Designing an antibody Fv against a DZANK-type domain-containing protein

The target was a DZANK-type domain-containing protein from the FCB group, with the sequence: MKKEVTDQKYKICPNCSFFCSISESDEYCSLCGAKLIDICLNCGESITNPYAQFCKYCGAQYPGRKKDEKKSKREMKF

The starting Fv, numbered sequentially along each chain, was: VH: DVQLVESGGGLVQPGGSLRLSCTVSGITRGKYYMTWVRQAPGKGLEYIGYIDSDGSTNYADSVKGRFTISKDTSKNTVYLQMNSLRAEDTAVYYCAREFEGYYFLNLWGQGTLVTVSS VL: DIQMTQSPSTLSASVGDRVTITCQSSQNLGSPDLLSWYQQKPGKAPKLLIYWASILDSGVPSRFSGSGSGTEFTLTISSLQPDDFATYYCAGKDSDLRTTFGQGTKLEIK

Folding the sequences together gives this model.
């Protein structure tokens, strides 16, 4: 019988779309330099889907996930 | 949704005591500080003190020895016990949440008014 | 103790103006992640705008921006809107993790 694996946890950039696994040593976003977050800032739950726009536990919007197409290329300075 | 609600404000005589409550509604995970901040009428924000996830406290010099912060985790409530109240303690008292390691107050209660007057 | 000094104390401006508020700490903060900005409207609690000196909180309009390091930090509103007339506070963290607020900047309609 297979054991289910718990969801992978992530850290995300609050400024852009960068993310990595919680197990990586990254403290700062390698695209924009902002410090990474590893929790929903509303409820404190871990981040299990780095592509989600909203926390699955409390519904609050994650920072950095929404794109403004008119500004995205200009605002990326890396 | 996560909210903070302060209660217990009111009118009190100089030298009196009052206990404020800050109740967390909704689910909050992880380690966080609860910070008390006050604002006298027409004035700016003033730090009062915090309690961390382990129950350790810190106080502003202006209230040290008179105010005590405590918590009851079974009730999701933080308390501010204010003793030896003075006219200059008249303010709206806010509680605010800070996740440990994040360094900002991202959730605030609505505030409760304390008036110290004869 | 860290002291935080904002300037100006009062700022009059019109809708559409670019405004800048500065915040200076009495000691080098060591890290911009110890600096945050709050907005407060009359009768309401403060609201976080910017954390770690330059990161917008979720839902804060992109006309707000923050910058700075060390002892000097700025909040800029690129094109003032009617909803932006409020009092603004910076806050810094000291080594004991106490929060110290600036005295505030009241932004008024000209």
């Amino acid at each position: 019988m297979k054991k289910e694996v718990t969801d992978q946890k992530y850290k995300i950039c609050p400024n852009c779309s960068f993310f990595c696994s919680i197990s990586e040593s990254d403290e700062y976003c390698s695209l924009c330099g902002a410090k990474l977050i590893d929790i929903c800032l509303n409820c404190g739950e871990s981040i299990t889907n780095p592509y989600a726009q909203f926390c699955k536990y409390c519904g609050a919007q994650y920072p950095g996930r929404k794109k403004d197409e008119k500004k995205s290329k200009r605002e990326m300075k890396f | 949704d996560v909210q903070l609600v302060e209660s217990g404000g009111g009118l009190v005589q100089p030298g009196g005591s009052l206990r404020l409550s800050c109740t967390v509604s909704g689910i909050t995970r992880g380690k966080y500080y609860m910070t008390w901040v006050r604002q006298a009428p027409g004035k700016g924000l003033e730090y009062i003190g915090y309690i961390d996830s382990d129950g350790s406290t810190n106080y502003a010099d202006s209230v040290k020895g008179r105010f005590t912060i405590s918590k009851d985790t079974s009730k999701n409530t933080v308390y501010l016990q204010m003793n030896s109240l003075r006219a200059e303690d008249t303010a709206v008292y806010y509680c605010a949440r800070e996740f440990e390691g994040y360094y900002f107050l991202n959730l605030w209660g609505q505030g409760t008014l304390v008036t110290v007057s004869s | 103790d860290i002291q935080m000094t904002q300037s100006p104390s009062t700022l009059s401006a019109s809708v559409g103006d670019r405004v800048t508020i500065t915040c200076q700490s009495s000691q080098n903060l060591g890290s911009p992640d110890l600096l945050s900005w709050y907005q407060q409207k009359p009768g309401k609690a403060p609201k976080l705008l910017i954390y770690w000196a330059s990161i917008l909180d979720s839902g804060v309009p992109s006309r707000f921006s923050g910058s700075g390091s060390g002892t000097e930090f700025t909040l800029t509103i690129s094109s003032l809107q009617p909803d932006d007339f409020a009092t603004y506070y910076c806050a810094g963290k000291d080594s004991d993790l106490r929060t110290t607020f600036g005295q505030g900047t009241k932004l008024e309609i000209k």

All structures and effects on binding described here were predicted by computer, not measured.

The first step was VH G101I in CDR-H3, where the glycine only grazed target K35. The variant ranked lower and was dropped. Isoleucine made no more of K35 than glycine had, so the contacts did not explain the result. Perhaps the loop needed glycine's flexibility.

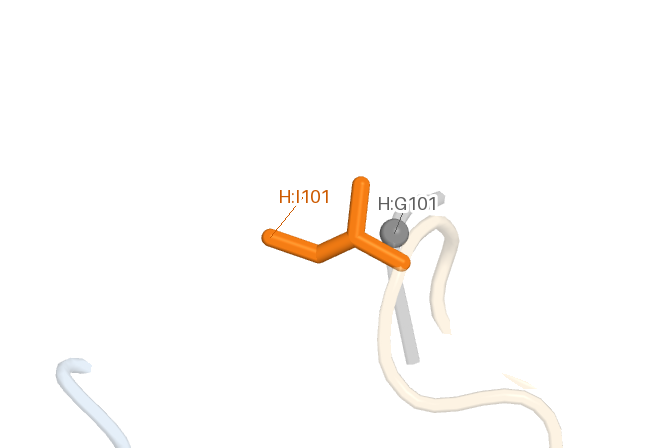
VH G101I, with the old side chain gray and the new one orange; target residues, blue in other close-ups, were too distant to draw. Here and below, any dashes link polar atoms that lie close in one sampled model; the text counts only contacts that most of the models share.

Next came VH G101L/Y102R/F104I. Beside the glycine, VH Y102 lay against target I37, I39 and L41 and hydrogen-bonded to D38, including its backbone, while VH F104 touched target L41. Computed binding fell sharply, and the starting design stayed. The variant could not be placed reliably on the target, so its contacts were unknown. A charged arginine may have suited that hydrophobic patch poorly, but any of the substitutions could have contributed.

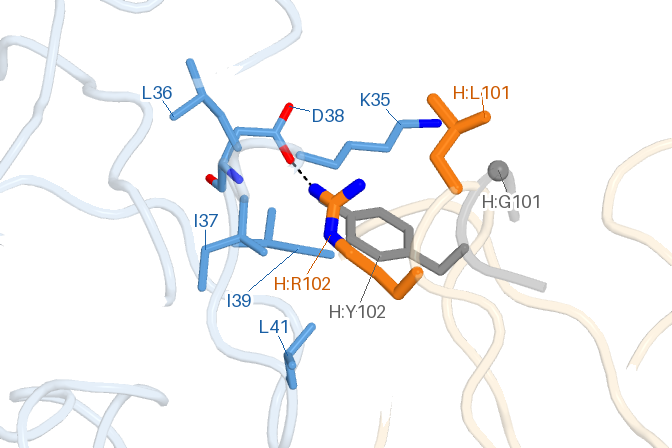
VH G101L/Y102R, with target residues K35 through I39 and L41.

Step three combined VH R29T/N106L with VL W52Y. VH R29 had a backbone hydrogen bond to target C43, touched G44 and formed a salt bridge with E45. VH N106 hydrogen-bonded to the backbone of target L41, and VL W52 covered target K35 and I37. This set ranked far lower and was discarded. Threonine kept the backbone bond but lost the salt bridge, leucine touched L41 without bonding to it, and tyrosine no longer reached I37. VH R97 also lost its bond to L41, although VH T28 gained one to C43. The cost could not be assigned to any one loss.

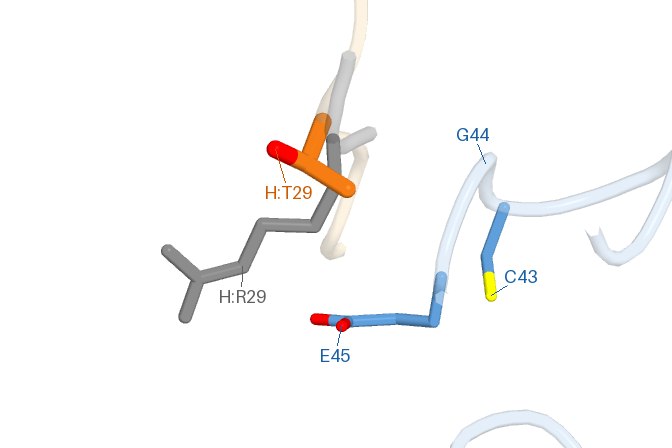
VH R29T, with target C43, G44 and E45.

Step four was VL D33E/L35I in CDR-L1. VL D33 formed a salt bridge with target K35, and VL L35 had no stable contact with the target. Computed binding went up, and this became the working design. Glutamate kept the salt bridge, rested against target K35 and Y28, and hydrogen-bonded to Y28, while isoleucine stayed off the target. The longer reach of glutamate may have helped, though it was not tested alone.

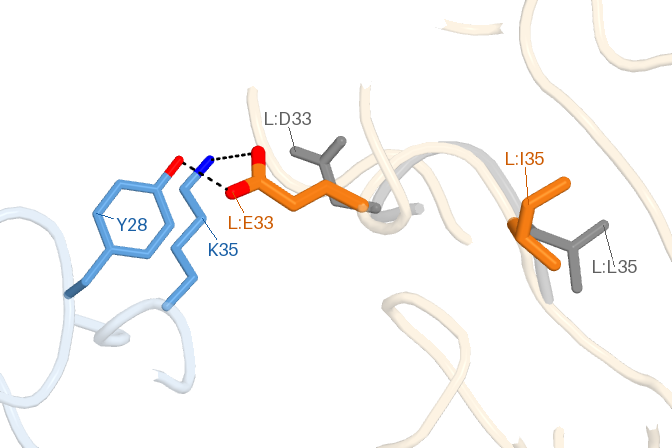
VL D33E/L35I, with target Y28 and K35.

Then came VH N106T with VL L34P/I35L. The asparagine bonded to the backbone of target L41, and neither VL residue engaged the target. The combination was predicted to be harmful and was not kept. Threonine merely brushed L41, VL E33 lost target Y28, and VH R29 lost target G44, although VL P32 now met target K35. The missing hydrogen bond was a plausible cause, as was a reshaping of CDR-L1.

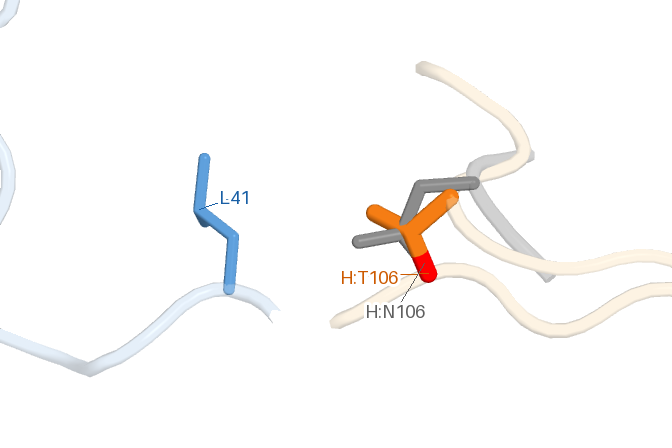
VH N106T, with target L41.

Step six, VL I55P, replaced a CDR-L2 isoleucine that sat against target P14 and N15. It ranked lower, so isoleucine stayed. Proline held P14 but not N15; VL Y51 gained contact with P14, and VL E33 no longer nestled against target Y28. The shorter reach of proline, or its constraint on the backbone, probably suited this loop less well.

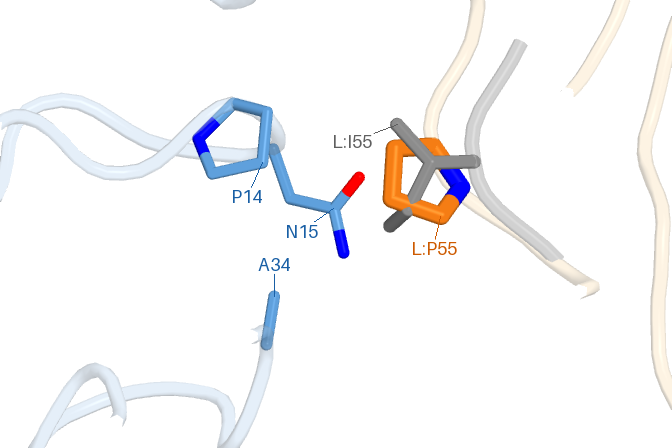
VL I55P, with target P14, N15 and A34.

Back in CDR-H3, VH F99W enlarged a ring that lay over target I39, L41 and G44. Computed binding hardly moved, and the substitution was not adopted. Tryptophan kept those contacts, reached target C43 and hydrogen-bonded to the L41 backbone, while VH R29 lost touch with G44. The gains and the loss may have offset each other.

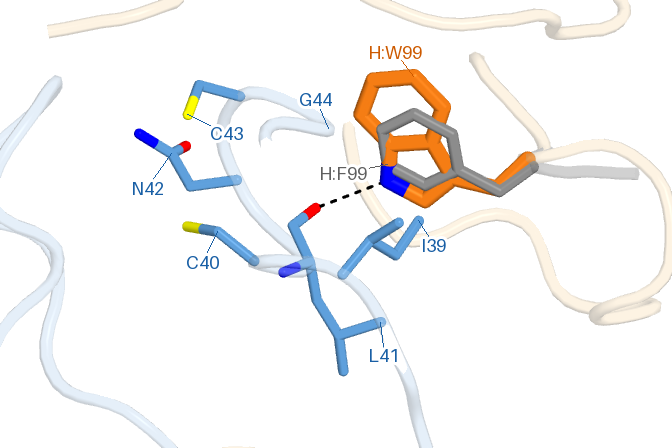
VH F99W, with target residues I39 through G44.

Step eight joined VH Y33I/F99W with VL L97G. VH F99 covered the same patch around target L41, while VH Y33 and VL L97 had no lasting target contact. This combination ranked higher and became the working design. Tryptophan made the same contacts as before, and the other two positions stayed off the target. VH R29 again lost target G44, and VL E33 lost its packing with target Y28. Since tryptophan alone had been neutral, the gain apparently needed at least one of its companions, perhaps through an effect on loop shape.

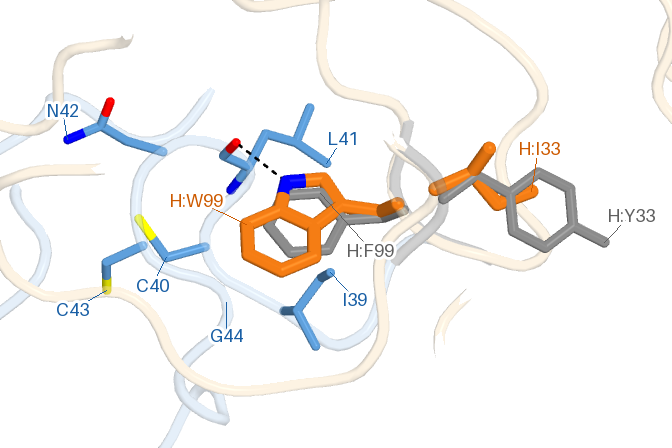
VH Y33I/F99W, with target residues I39 through G44.

In CDR-H1, VH I27Q replaced an isoleucine resting on target C43. It was predicted to be harmless but no improvement, so isoleucine remained. Glutamine hydrogen-bonded to target E45 instead, and VL P32 picked up target Y28. It looked like an even exchange of a nonpolar contact for a polar one.

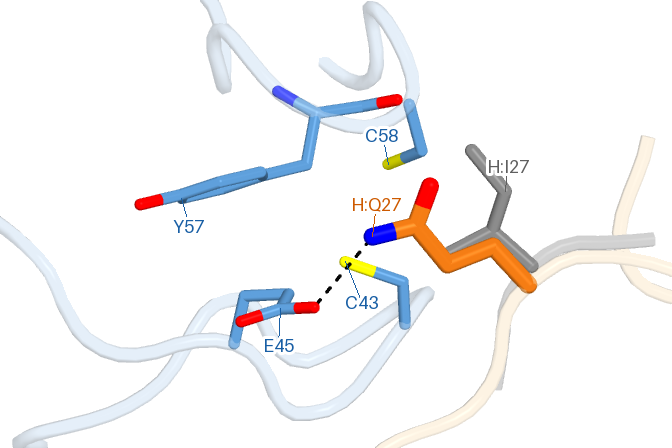
VH I27Q, with target C43, E45, Y57 and C58.

Step ten was VL G30S, at a CDR-L1 glycine without a stable target contact. The ranking was essentially unchanged, and the working design stood. Serine did not engage the target either, which probably explained the indifference.

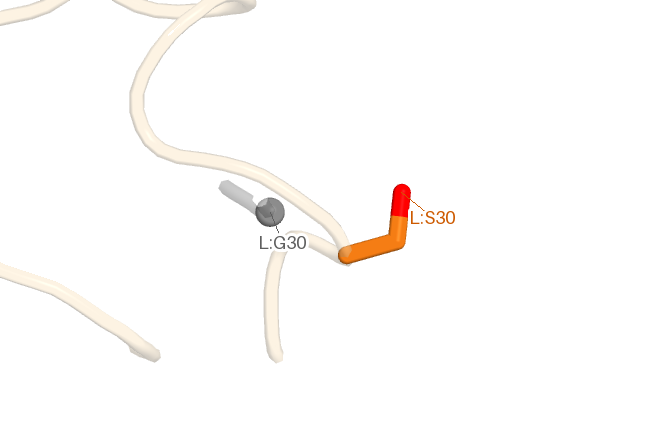
VL G30S, with no target residue near enough to draw.

Step eleven brought together VH Y102L and VL P32S/S58R. The tyrosine covered target I37, I39 and L41 and bonded to D38, VL P32 touched target K35, and VL S58 hydrogen-bonded to the backbone of target Q61. Computed binding went down, and the set was dropped. Leucine retained only I39, the new serine lost K35, and arginine just skimmed target N42, A60 and Q61. Leucine has neither the broad ring nor the hydroxyl of tyrosine, which may have mattered, but all three positions lost contacts.

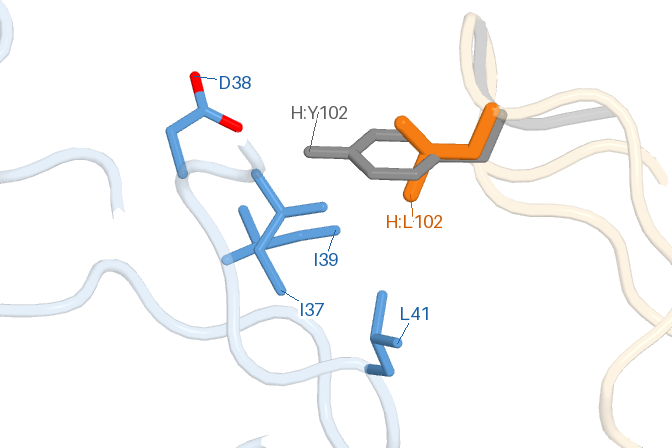
VH Y102L, with target I37, D38, I39 and L41.

VH I27V/R29I followed. VH I27 touched target C43, and VH R29 had its backbone bond to C43 and its salt bridge to target E45. The pair ranked level with the working design and was not taken up. Valine made only glancing contact with C43 and E45. Isoleucine kept the backbone bond and lay against E45. The salt bridge thus seemed dispensable, which made it a doubtful explanation for step three.

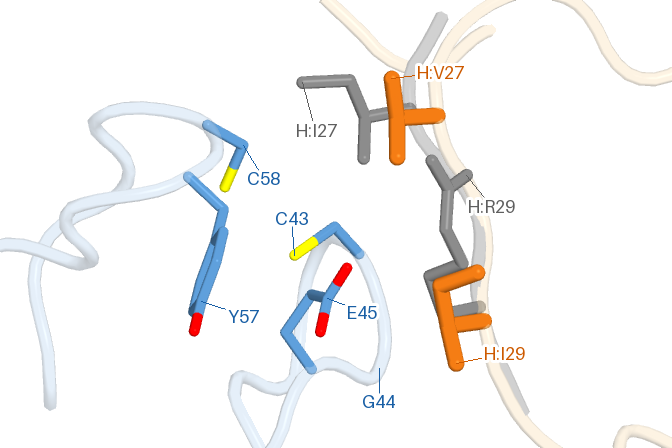
VH I27V/R29I, with target C43, G44, E45, Y57 and C58.

Step thirteen was VH T28P/F104A with VL Y51F. VH T28 lightly touched target C43, while VH F104 and the framework residue VL Y51 both pressed against target L41. Together they were predicted to be harmful, and the working design stayed. Neither proline nor alanine held the target, whereas VL F51 met target L41 and P63. VH V2 also lost target N42, and VL I55 lost target N15. Removing an aromatic ring from beside L41 was a likely cost.

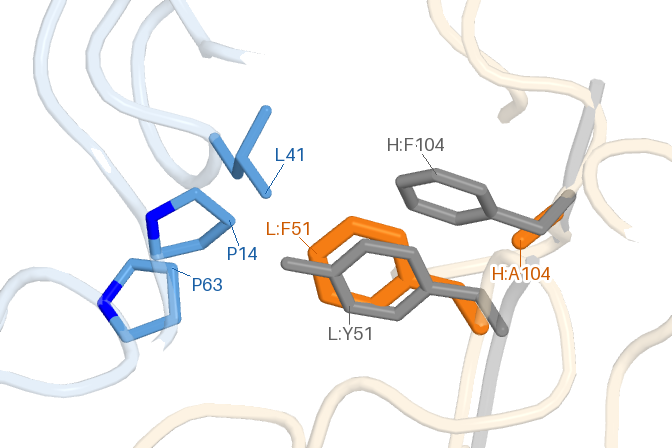
VH F104A and VL Y51F, with target P14, L41 and P63.

Step fourteen made VL Y51F alone, removing only the hydroxyl from a ring that touched target L41. This was predicted to be helpful and was carried forward. Phenylalanine kept the same contact, so the contacts offered no explanation; possibly a wholly nonpolar ring was easier to bury beside leucine. The result also pointed to the VH substitutions as the source of the previous step's loss.

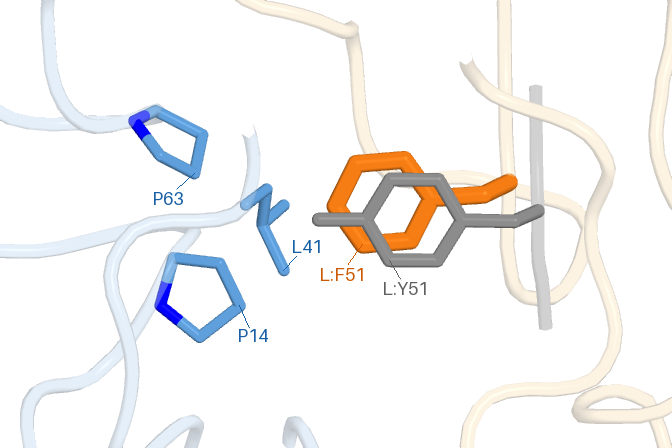
VL Y51F, with target P14, L41 and P63.

Next was VH F104Y with VL E33Y/S58V. VH F104 lay against target L41, and VL E33 by now had no stable target contact. VL S58 touched target Q61 and hydrogen-bonded to the backbones of Q61 and Y62. Computed binding dropped steeply, and nothing was kept. VH Y104 scarcely reached L41, while VL Y33 met target Y28 and K35. Valine touched target Q61 and P63 but lost the hydrogen bonds. Adding a hydroxyl near L41 and removing one near the target backbone could both have hurt.

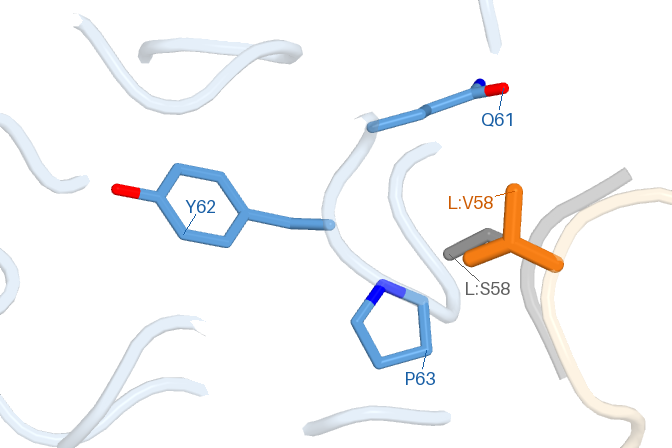
VL S58V, with target Q61, Y62 and P63.

Step sixteen combined VH G101D/F104Y with VL F51V. The glycine grazed target K35, and both phenylalanines flanked target L41. The variant ranked far below the working design and was discarded. Aspartate formed no salt bridge with K35, tyrosine again made only faint contact with L41, and valine fell short of the target. VL I55 gained target A34, while VL S58 lost its packing with target Q61. Uncovering L41 from two sides was a plausible reason, though replacing the glycine may have added to it.

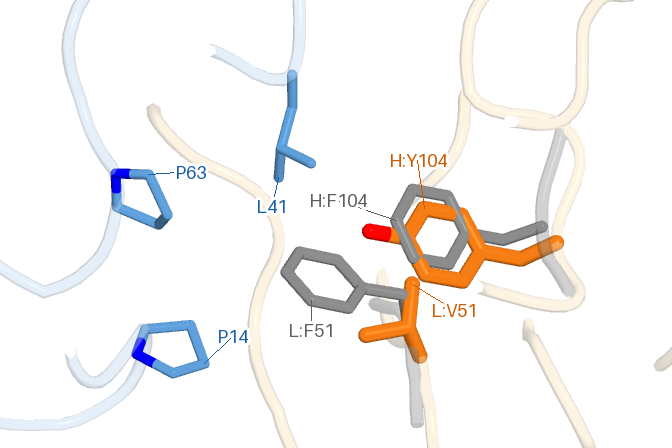
VH F104Y and VL F51V, with target P14, L41 and P63.

Then came VH Y102V with VL S58P. The tyrosine spanned target I37, D38, I39 and L41, and the serine bonded to the backbones of target Q61 and Y62. The pair ranked lower and was set aside. Valine had no persistent target contact. Proline lay along target Q61, Y62 and P63 without hydrogen bonds, and VL F51 gained target P14. The added nonpolar contact apparently did not repay what the two positions gave up.

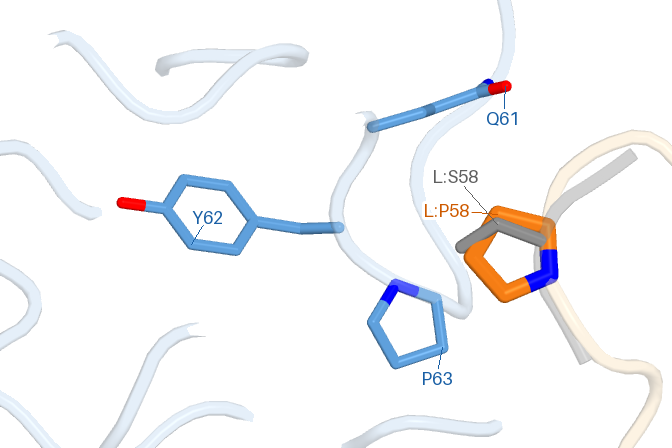
VL S58P, with target Q61, Y62 and P63.

Step eighteen was VH I27H/T28Y/R29L. VH I27 rested on target C43, VH T28 brushed it, and VH R29 bonded to its backbone and paired with target E45. Computed binding stayed about the same, and the working design was retained. Histidine touched C43 and E45 and hydrogen-bonded to E45, tyrosine settled against C43, and leucine kept the backbone bond and E45 contact without the salt bridge. Once more, this stretch seemed tolerant, perhaps because a backbone bond does not require a particular side chain.

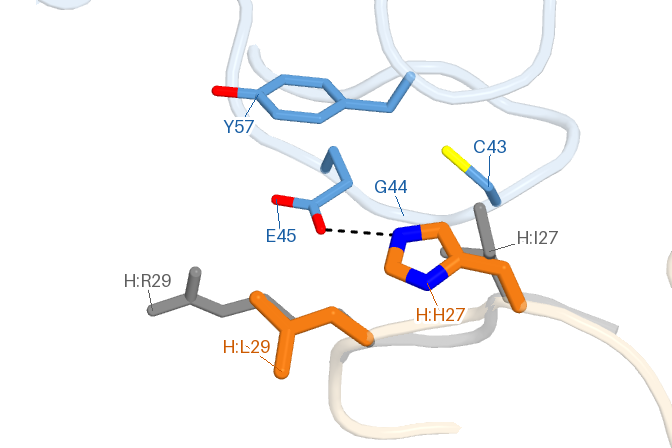
VH I27H/R29L, with target C43, G44, E45 and Y57.

The best design overall was therefore the one from step fourteen, carrying VH Y33I/F99W and VL D33E/L35I/Y51F/L97G. It ranked far higher than the start, and its interface was predicted with confidence.

Its sequence was: VH: DVQLVESGGGLVQPGGSLRLSCTVSGITRGKYIMTWVRQAPGKGLEYIGYIDSDGSTNYADSVKGRFTISKDTSKNTVYLQMNSLRAEDTAVYYCAREWEGYYFLNLWGQGTLVTVSS VL: DIQMTQSPSTLSASVGDRVTITCQSSQNLGSPELISWYQQKPGKAPKLLIFWASILDSGVPSRFSGSGSGTEFTLTISSLQPDDFATYYCAGKDSDGRTTFGQGTKLEIK

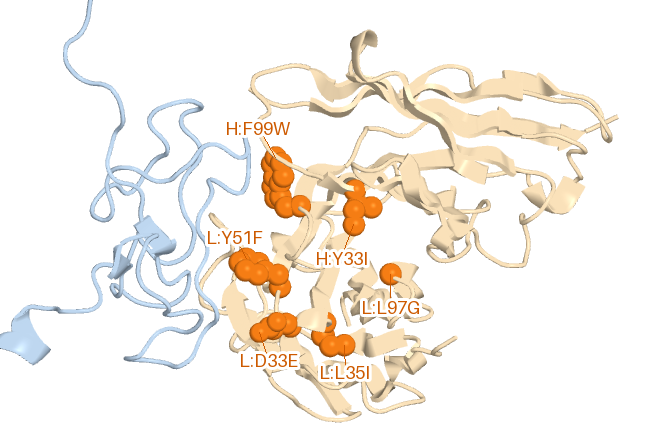
The final complex, with the target pale blue, the binder pale orange and side chains that differ from the start as orange spheres.

So what did this target want from a binder? The predictions favored aromatic side chains around target L41 and the neighboring I37 and I39: tryptophan or phenylalanine at VH 99, tyrosine at VH 102, and phenylalanine at VH 104 and VL 51. VL W52 and VL I55 extended the nonpolar surface toward target K35 and P14. The favored designs also offered hydrogen bonds to the target's loop backbone, from VH R97 and N106 around target L41, VH Y102 at target D38, and VL S58 at target Q61 and Y62. At VH 29, the backbone bond to target C43 persisted through every substitution, while the charge appeared optional.

The predictions argued against replacing VH G101 with something bulky, putting proline at VL 55, shrinking the rings around target L41, adding a hydroxyl at VH 104 or VL 51, and trading hydrogen bonds to the target backbone for nonpolar contact. Of these warnings, only those from VH G101I, VL I55P and VL Y51F rested on single substitutions; the others were inferred from combinations.